Side-chain swaps in a minibinder against VscQ2

Our target was VscQ2, a putative type III secretion system apparatus protein from Gammaproteobacteria, and the sequence used may be just one domain of it. The site offered exposed strand edges, where a binder could pair backbone to backbone, beside a largely hydrophobic helical patch.

Target sequence: MKIAIDVVIAHCSMTLEELLHLQKGNMIKIDDFVQSEVMLKSGNELIATGTLIKIDDQYGVSIDNVNQVKS

Starting minibinder, 80 residues: DLVLPLSDENGFRLVLEITLKKSPVDDEEVKRAFREFLEDLAEQFGISPEEVEQFLEAFDAFLADEGADTFTFRIPVVLQ

Predicted starting complex, target first:
């Protein structure tokens, strides 16, 4: 059984009022949000952080820290 | 020195995470804005019309839930 892990490369937060006033030129652009540091999450649990890297035309994550699970 | 290739075959997927926070707005106007927002995302990231409708249904439930303050969702992405 595979474990599903989301690699969060960008996070955007806005209010509904901000959403209502978005215009076409102000929509989300991937280049504005891509970060070198990313979060690895299982569901809502942060399990690690890492660095987004590119090797031979493929992206990967170099793990920087493994988050401690609350005991 | 641990590098994980990004592919869904390994159980990893790249996502954008978006959080919407409640504020005083007209529900019908903001639903229309959210649909436009989702359709723009779908064009950029390949979200199916069925997924757009599912996000809209979840958003409708969020608007109706007076106890909910935030709505968070994730969009799968493919980097070039």
């Amino acid at each position: 059984m595979k474990i599903a892990i989301d690699v969060v490369i960008a996070h955007c937060s806005m209010t509904l009022e901000e959403l209502l006033h978005l215009q076409k030129g102000n929509m989300i652009k991937i280049d504005d949000f891509v970060q070198s540091e990313v979060m690895l999450k299982s569901g809502n649990e942060l399990i690690a952080t890492g660095t987004l890297i590119k090797i031979d035309d493929q992206y990967g994550v170099s793990i920087d820290n493994v988050n401690q699970v609350k005991s | 020195d641990l590098v994980l290739p990004l592919s869904d075959e390994n159980g990893f997927r790249l996502v954008l995470e978006i959080t919407l926070k409640k504020s005083p707005v007209d529900d019908e106007e903001v639903k229309r804005a959210f649909r436009e927002f989702l359709e723009d995302l779908a064009e950029q990231f390949g979200i199916s019309p069925e997924e757009v409708e599912q996000f809209l249904e979840a958003f409708d439930a969020f608007l109706a839930d007076e106890g909910a303050d935030t709505f968070t969702f994730r969009i799968p992405v493919v980097l070039q």

Every structure and outcome here was predicted by computation, and none was measured. In each trial, a script made several swaps in the parent sequence, meaning the best design so far. I will always identify target residues as such; all others belong to the binder.

1. We began with Lys21 to Gln, Lys22 to Arg, Ile47 to Leu and Val52 to Ile. Basically, these swaps left predicted binding where it was, and the parent sequence stayed. Gln21 kept the backbone hydrogen bonds to target Met14 and Leu16 and added a bond to target Ser13, with no evident benefit. The other positions lay at the fringe of the interface or outside it.

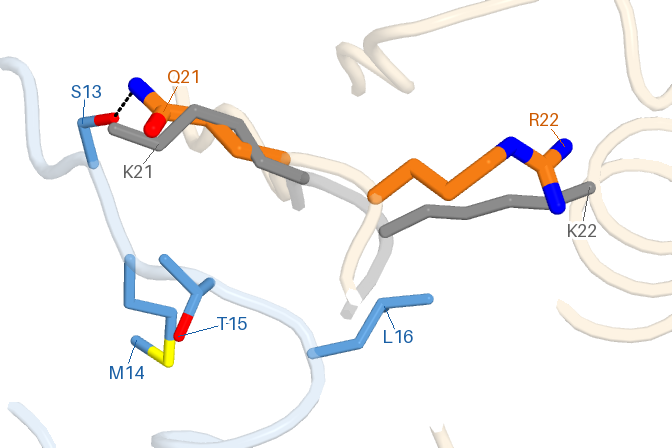
Lys21 to Gln and Lys22 to Arg, with old side chains gray, new ones orange, and target Ser13, Met14, Thr15 and Leu16 blue. Throughout, dashed lines are the polar contacts of just the one model drawn; some don't hold up in repeat predictions, and the text doesn't count them.

2. Next came Leu4 to Ser, Glu9 to Trp, Arg13 to Leu and Leu41 to Trp. Their effect on modelled binding was negative, and they were dropped. In the first strand, Ser4 lost both the backbone bond to target Val61 and the hydrophobic contact with target Ile63. In the second, Leu13 gave up a salt bridge to target Asp6. Loosening the first strand was a plausible cause, although no swap was tested alone.

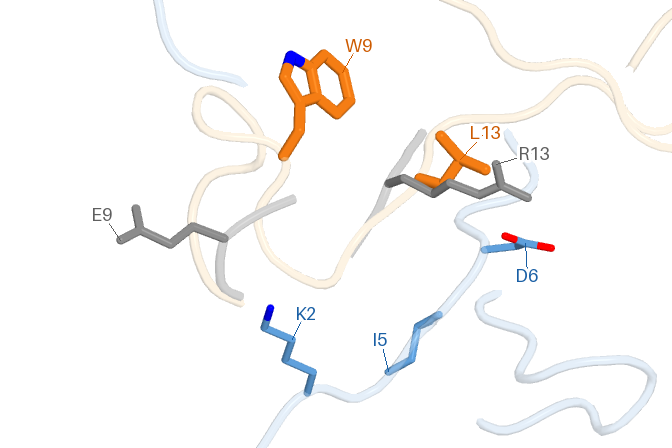
Arg13 to Leu and Glu9 to Trp, with target Lys2, Ile5 and Asp6.

3. For Leu20 to Met and Asp40 to Ser, predicted affinity was essentially unaltered, so neither was kept. Met20, in the second strand, still lay against target Met14 but traded target Leu16 for target Leu19, apparently an even exchange of greasy neighbours. Ser40, in the first helix, met target Met27 as the aspartate had.

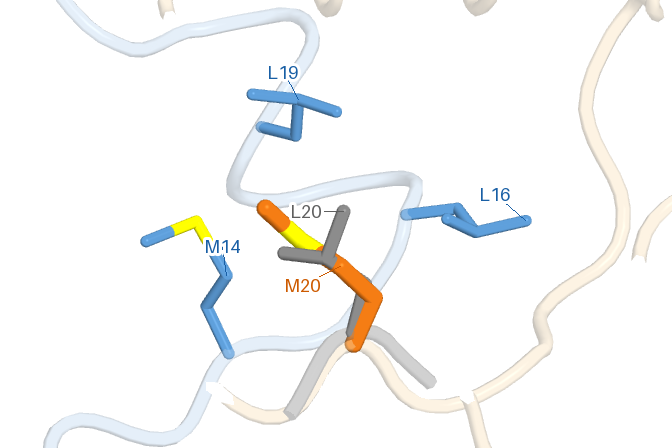
Leu20 to Met, with target Met14, Leu16 and Leu19.

4. This trial combined Leu6 to Phe, Arg13 to Gly, Glu17 to Asp and Phe45 to Ile. Together they pushed computed binding downward and were discarded. Phe6 reached additional hydrophobic surface at target Val7 and Leu52, but Gly13 and Asp17 lost their salt bridges to target Asp6 and Lys41, respectively. Glycine and aspartate are also poor strand formers, which may have hurt even though the backbone pairing survived.

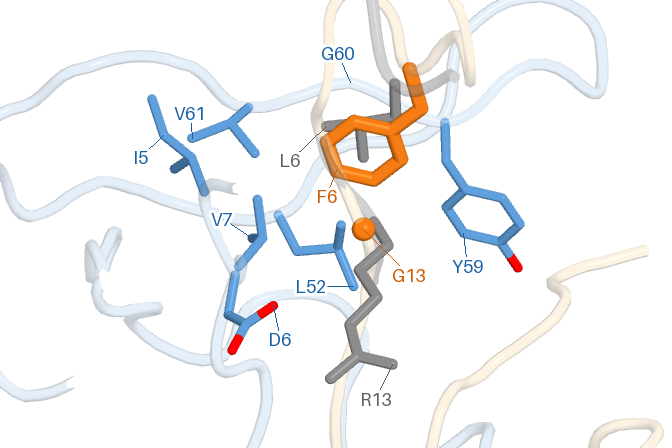
Leu6 to Phe and Arg13 to Gly, with target Asp6, Val7, Leu52 and Tyr59.

5. Then came Arg13 to His, Leu16 to Ala, Glu29 to Asp and Phe37 to Tyr. The predicted effect on binding was neutral, and the parent sequence stood. Tyr37 kept the phenylalanine's hydrophobic neighbours, while Ala16 retained target Ile30 but lost target Ala10. Notice that His13 held its backbone bonds without bridging to target Asp6, suggesting that this salt bridge was dispensable.

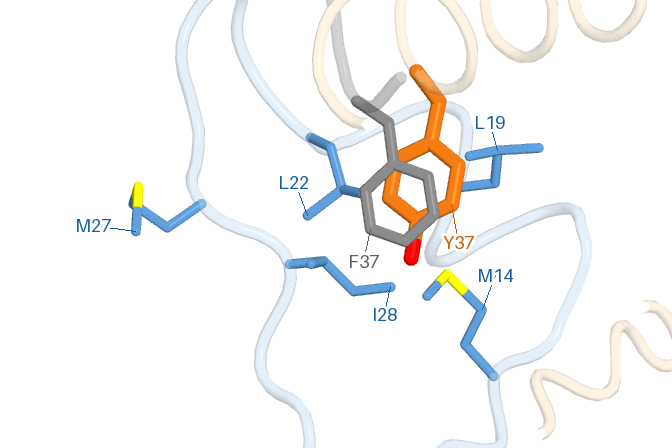
Phe37 to Tyr, with target Met14, Leu19, Leu22 and Ile28.

6. With Pro5 to Glu and Glu17 to Arg, expected affinity was compromised, and both were set aside. Glu5 gained a hydrogen bond to target Gln58. Arg17, however, put a positive charge beside target Lys41, where glutamate had formed a salt bridge. Turning attraction into repulsion seemed the likeliest explanation.

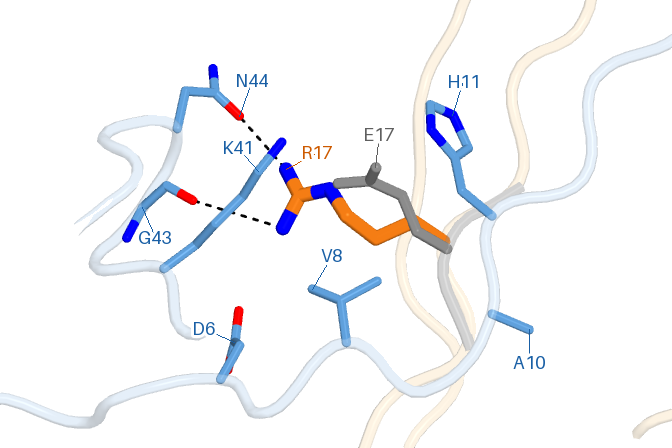
Glu17 to Arg, with target Val8, His11 and Lys41.

7. The next pair was Leu20 to Ile and Phe37 to Leu. Basically, predicted binding went nowhere, and the pair was not retained. Ile20 lost touch with target Met14. From the first helix, the smaller Leu37 kept target Leu19 and picked up target Met27, while letting go of target Met14, Leu22 and Ile28. This patch apparently did not require an aromatic ring.

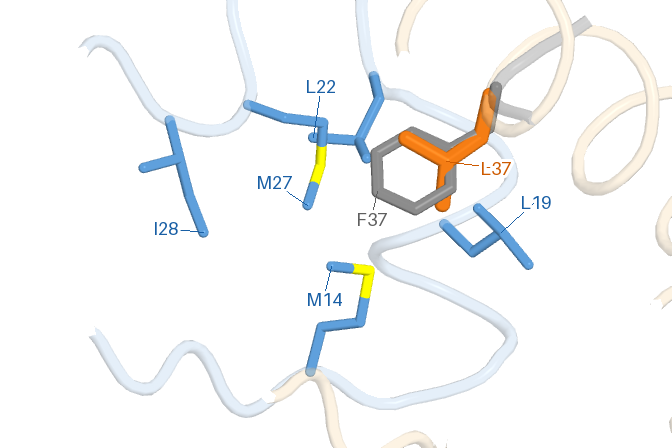
Phe37 to Leu, with target Met14, Leu19, Leu22, Met27 and Ile28.

8. Here the swaps were Leu2 to Gln, Pro5 to Phe, Phe12 to Ile and Leu16 to Phe. Their effect on computed binding was positive, and this became the parent sequence. Leu16 had touched target Ala10 and Ile30; Phe16 also reached target His11, Cys12, Ile28 and Phe33. Phe5 settled against target Ile55 and Gln58, while Ile12 largely withdrew from target Ile5 and Val7. Better filling of the hydrophobic space around position 16 was an attractive explanation, but the credit belonged to the set.

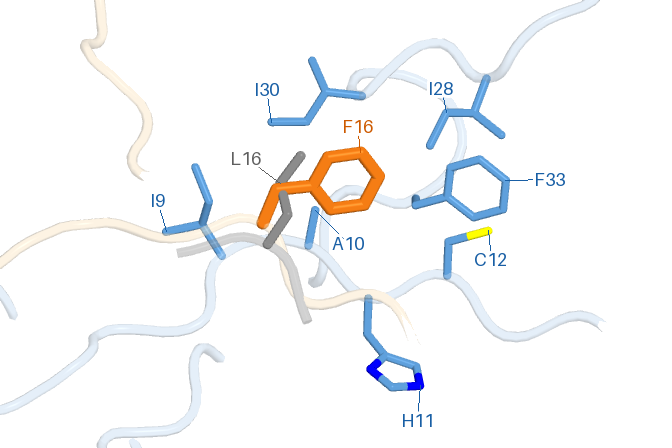
Leu16 to Phe, with target Ala10, His11, Cys12, Ile28, Ile30 and Phe33.

9. On that background came Leu4 to Thr, Phe16 to Tyr, Glu17 to Tyr and Val25 to Ile. Predicted affinity was compromised, so none carried forward. Thr4 lost target Ile63, and Ile25 lost target Leu16. Tyr16 no longer reached target His11, Cys12, Ile28 or Phe33, perhaps because its hydroxyl suited that greasy space poorly. Tyr17 exchanged the salt bridge for a hydrogen bond to target Asp6.

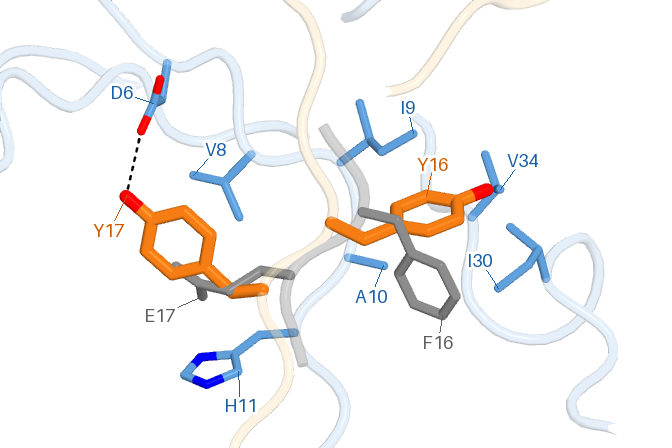
Glu17 to Tyr and Phe16 to Tyr, with target Asp6, Val8, Ala10, His11 and Ile30.

10. Phe5 to Arg and Ser23 to Thr pushed modelled binding neither up nor down, and the parent sequence remained. Arg5 gave up the ring's close fit against target Ile55 and Gln58. In a loop, Thr23 kept the hydrogen bond to the backbone of target Glu17 and added contact with target Thr15. Either the ring mattered little, or the changes offset each other.

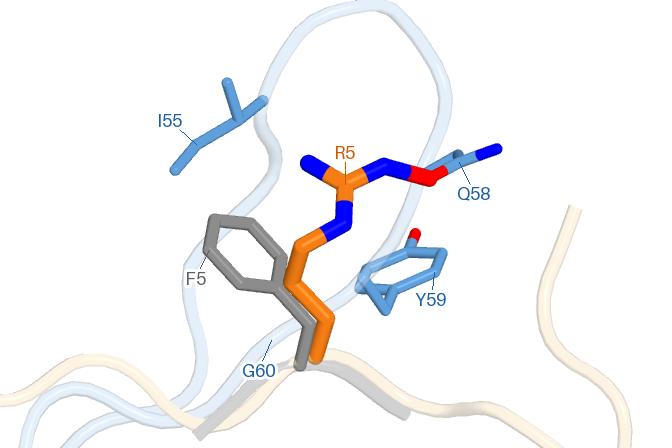
Phe5 to Arg, with target Ile55, Gln58, Tyr59 and Gly60.

11. We then had Leu4 to Thr, Val15 to Ala, Phe16 to Tyr and Phe45 to Tyr. The effect on predicted binding was negative, and the set was dropped. Thr4 and Tyr16 shed the same contacts as in trial 9, Ala15 fell short of target Val8, and Tyr45 stayed against target Ile30. The repetition pointed to lost hydrophobic contact, without separating position 4 from position 16.

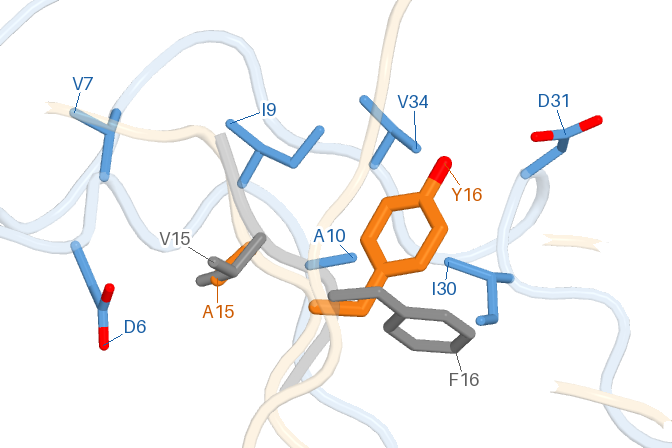
Phe16 to Tyr and Val15 to Ala, with target Asp6, Ile9, Ala10 and Ile30.

12. Phe5 to Arg and Ser23 to Thr returned, joined by Val30 to Ala and Ile47 to Leu. Computed affinity was about unaltered, and nothing was adopted. This time Arg5 leaned on target Ile55. Ala30 lost valine's close contacts with target Leu16 and Leu20, so this part of the first helix seemed to tolerate trimming. Position 47 remained outside the interface.

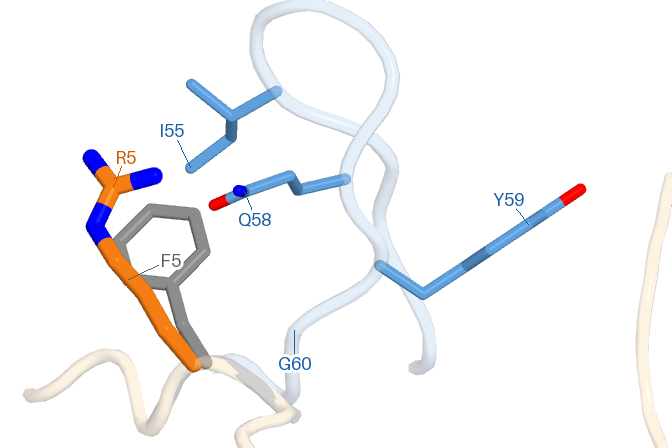
Phe5 to Arg, beside target Ile55, Gln58, Tyr59 and Gly60.

13. Next were Glu17 to His, Val25 to Lys, Phe37 to Gln and Arg74 to Lys. Basically, they pushed predicted binding sharply downward, and all were discarded. Lys25 and Gln37 largely abandoned the hydrophobic surface around target Leu16, Leu19 and Leu20, which probably had little to offer polar side chains. His17 lost the salt bridge to target Lys41. In the third strand, Lys74 still paired with target Asp6 but lost the hydrogen bond to the backbone of target Gly43.

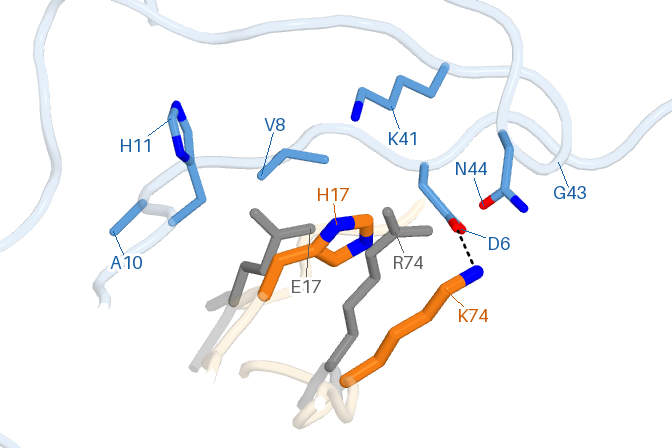
Glu17 to His and Arg74 to Lys, with target Asp6, His11, Lys41 and Gly43.

14. This trial brought Val3 to Glu, Val15 to Gln, Glu17 to Phe and Glu29 to Asp. The effect on modelled binding was strongly negative, and the parent sequence stayed. Glu3 lost target Ser62, Gln15 lost target Val8, and Phe17 had no charge to offer target Lys41. Replacing strand-friendly valines with polar residues may have contributed, but the contacts did not fully explain so large a drop.

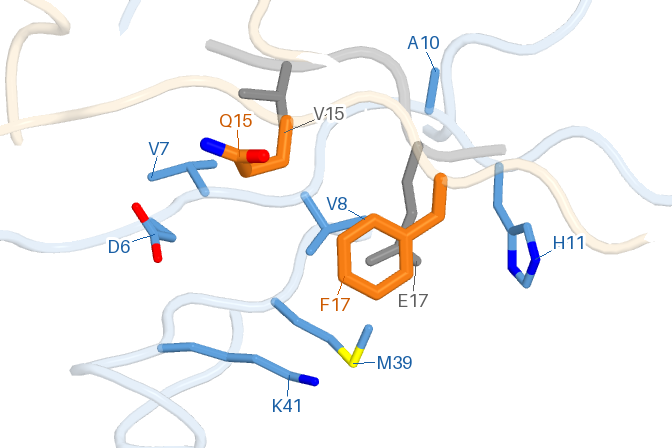
Glu17 to Phe and Val15 to Gln, with target Asp6, Val8, His11 and Lys41.

15. For Leu6 to Val and Phe37 to Leu, predicted affinity was improved, and both entered the parent sequence. Val6 kept its backbone bond and contact with target Tyr59, while Leu37 held target Leu19 and Ile28 but released target Met14 and Leu22. Elsewhere, Val3 reached target Gly60, Val30 reached target Leu19, and the backbone of Gln80 bonded to target Lys54. The swapped residues gained nothing obvious themselves; perhaps smaller side chains let the binder settle more closely.

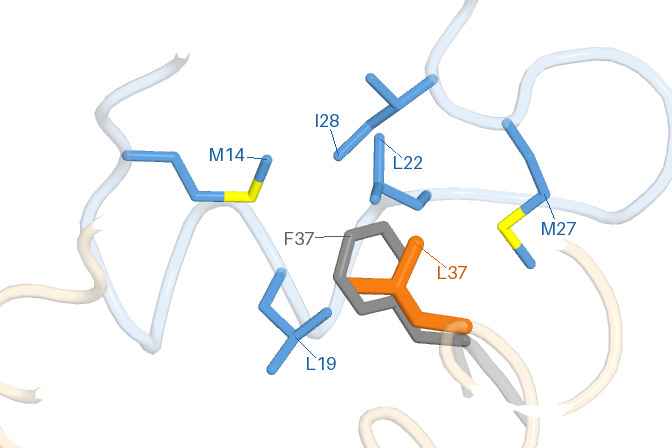
Phe37 to Leu, beside target Met14, Leu19, Leu22, Met27 and Ile28.

16. Glu17 to Gln and Ser23 to Tyr basically left computed binding in place, and neither was kept. Gln17 preserved the strand pairing but lost the salt bridge to target Lys41 and the hydrogen bond to target His11. Tyr23 lay against target Glu17 and hydrogen-bonded to it, replacing serine's bond to that residue's backbone. Unless this compensated, the salt bridge mattered less than earlier trials had suggested.

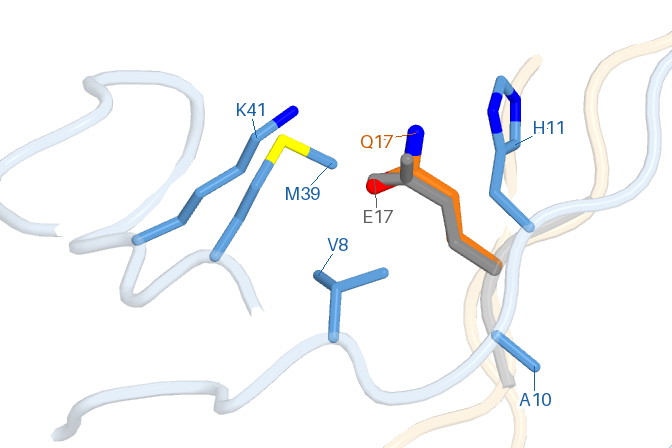
Glu17 to Gln, with target Val8, His11 and Lys41.

17. Then came Leu14 to Val, Glu36 to Asp, Phe45 to Ile and Arg74 to Gln. Their predicted effect on binding was negative, and they were dropped. Val14 kept target Ile9 but no longer reached target Val7 or Leu52, and Ile45 only grazed target Ile30. Gln74 lost the links to target Asp6 and Gly43, while position 36 stayed peripheral. Both the hydrophobic and the polar losses could have contributed.

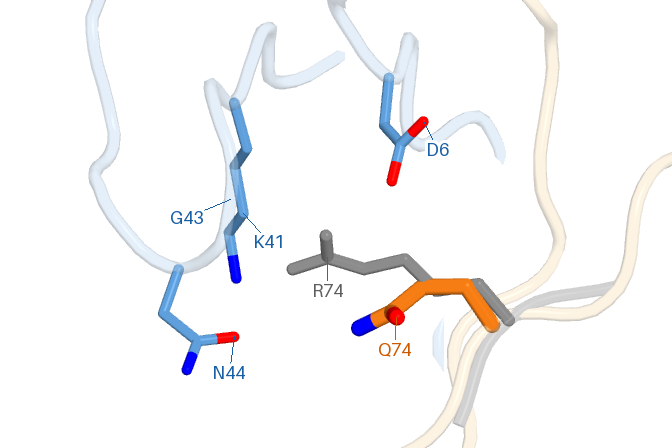
Arg74 to Gln, with target Asp6, Lys41, Gly43 and Asn44.

The best design was therefore the one from trial 15, predicted to bind far better than the start, with a confidently modelled interface. It carried Leu2 to Gln, Pro5 to Phe, Leu6 to Val, Phe12 to Ile, Leu16 to Phe and Phe37 to Leu.

Final sequence: DQVLFVSDENGIRLVFEITLKKSPVDDEEVKRAFRELLEDLAEQFGISPEEVEQFLEAFDAFLADEGADTFTFRIPVVLQ

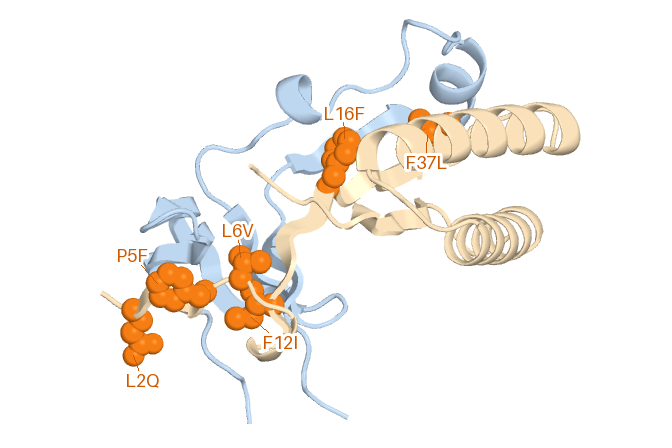
The whole final complex, with the target pale blue, the binder pale orange, and side chains that differ from the start as orange spheres.

So what did this target want? The predictions favored a binder that paired with both strand edges, using residues 2 to 6 along target Tyr59 to Ile63, and residues 11 to 21 along target Ile5 to Leu16. On that framework they favored hydrophobic side chains: Leu4, Val6, Leu14, Val15, and Phe16 reaching toward target Ile28, Ile30 and Phe33. Over the helical patch, they favored nonpolar Val25, Leu37 and Phe45. Among polar positions, they favored Arg74 facing target Asp6 and Gly43, and glutamate at 17 near target Lys41, with glutamine tolerated. Positions 5 and 23 appeared more forgiving.

The predictions disfavored designs with small polar residues at 4, tyrosine at 16, arginine or aromatic rings at 17, shortened side chains at 14 or 15, replacements for Arg74, or lysine and glutamine at 25 and 37. Because the swaps always came in groups, each of these preferences remained an inference.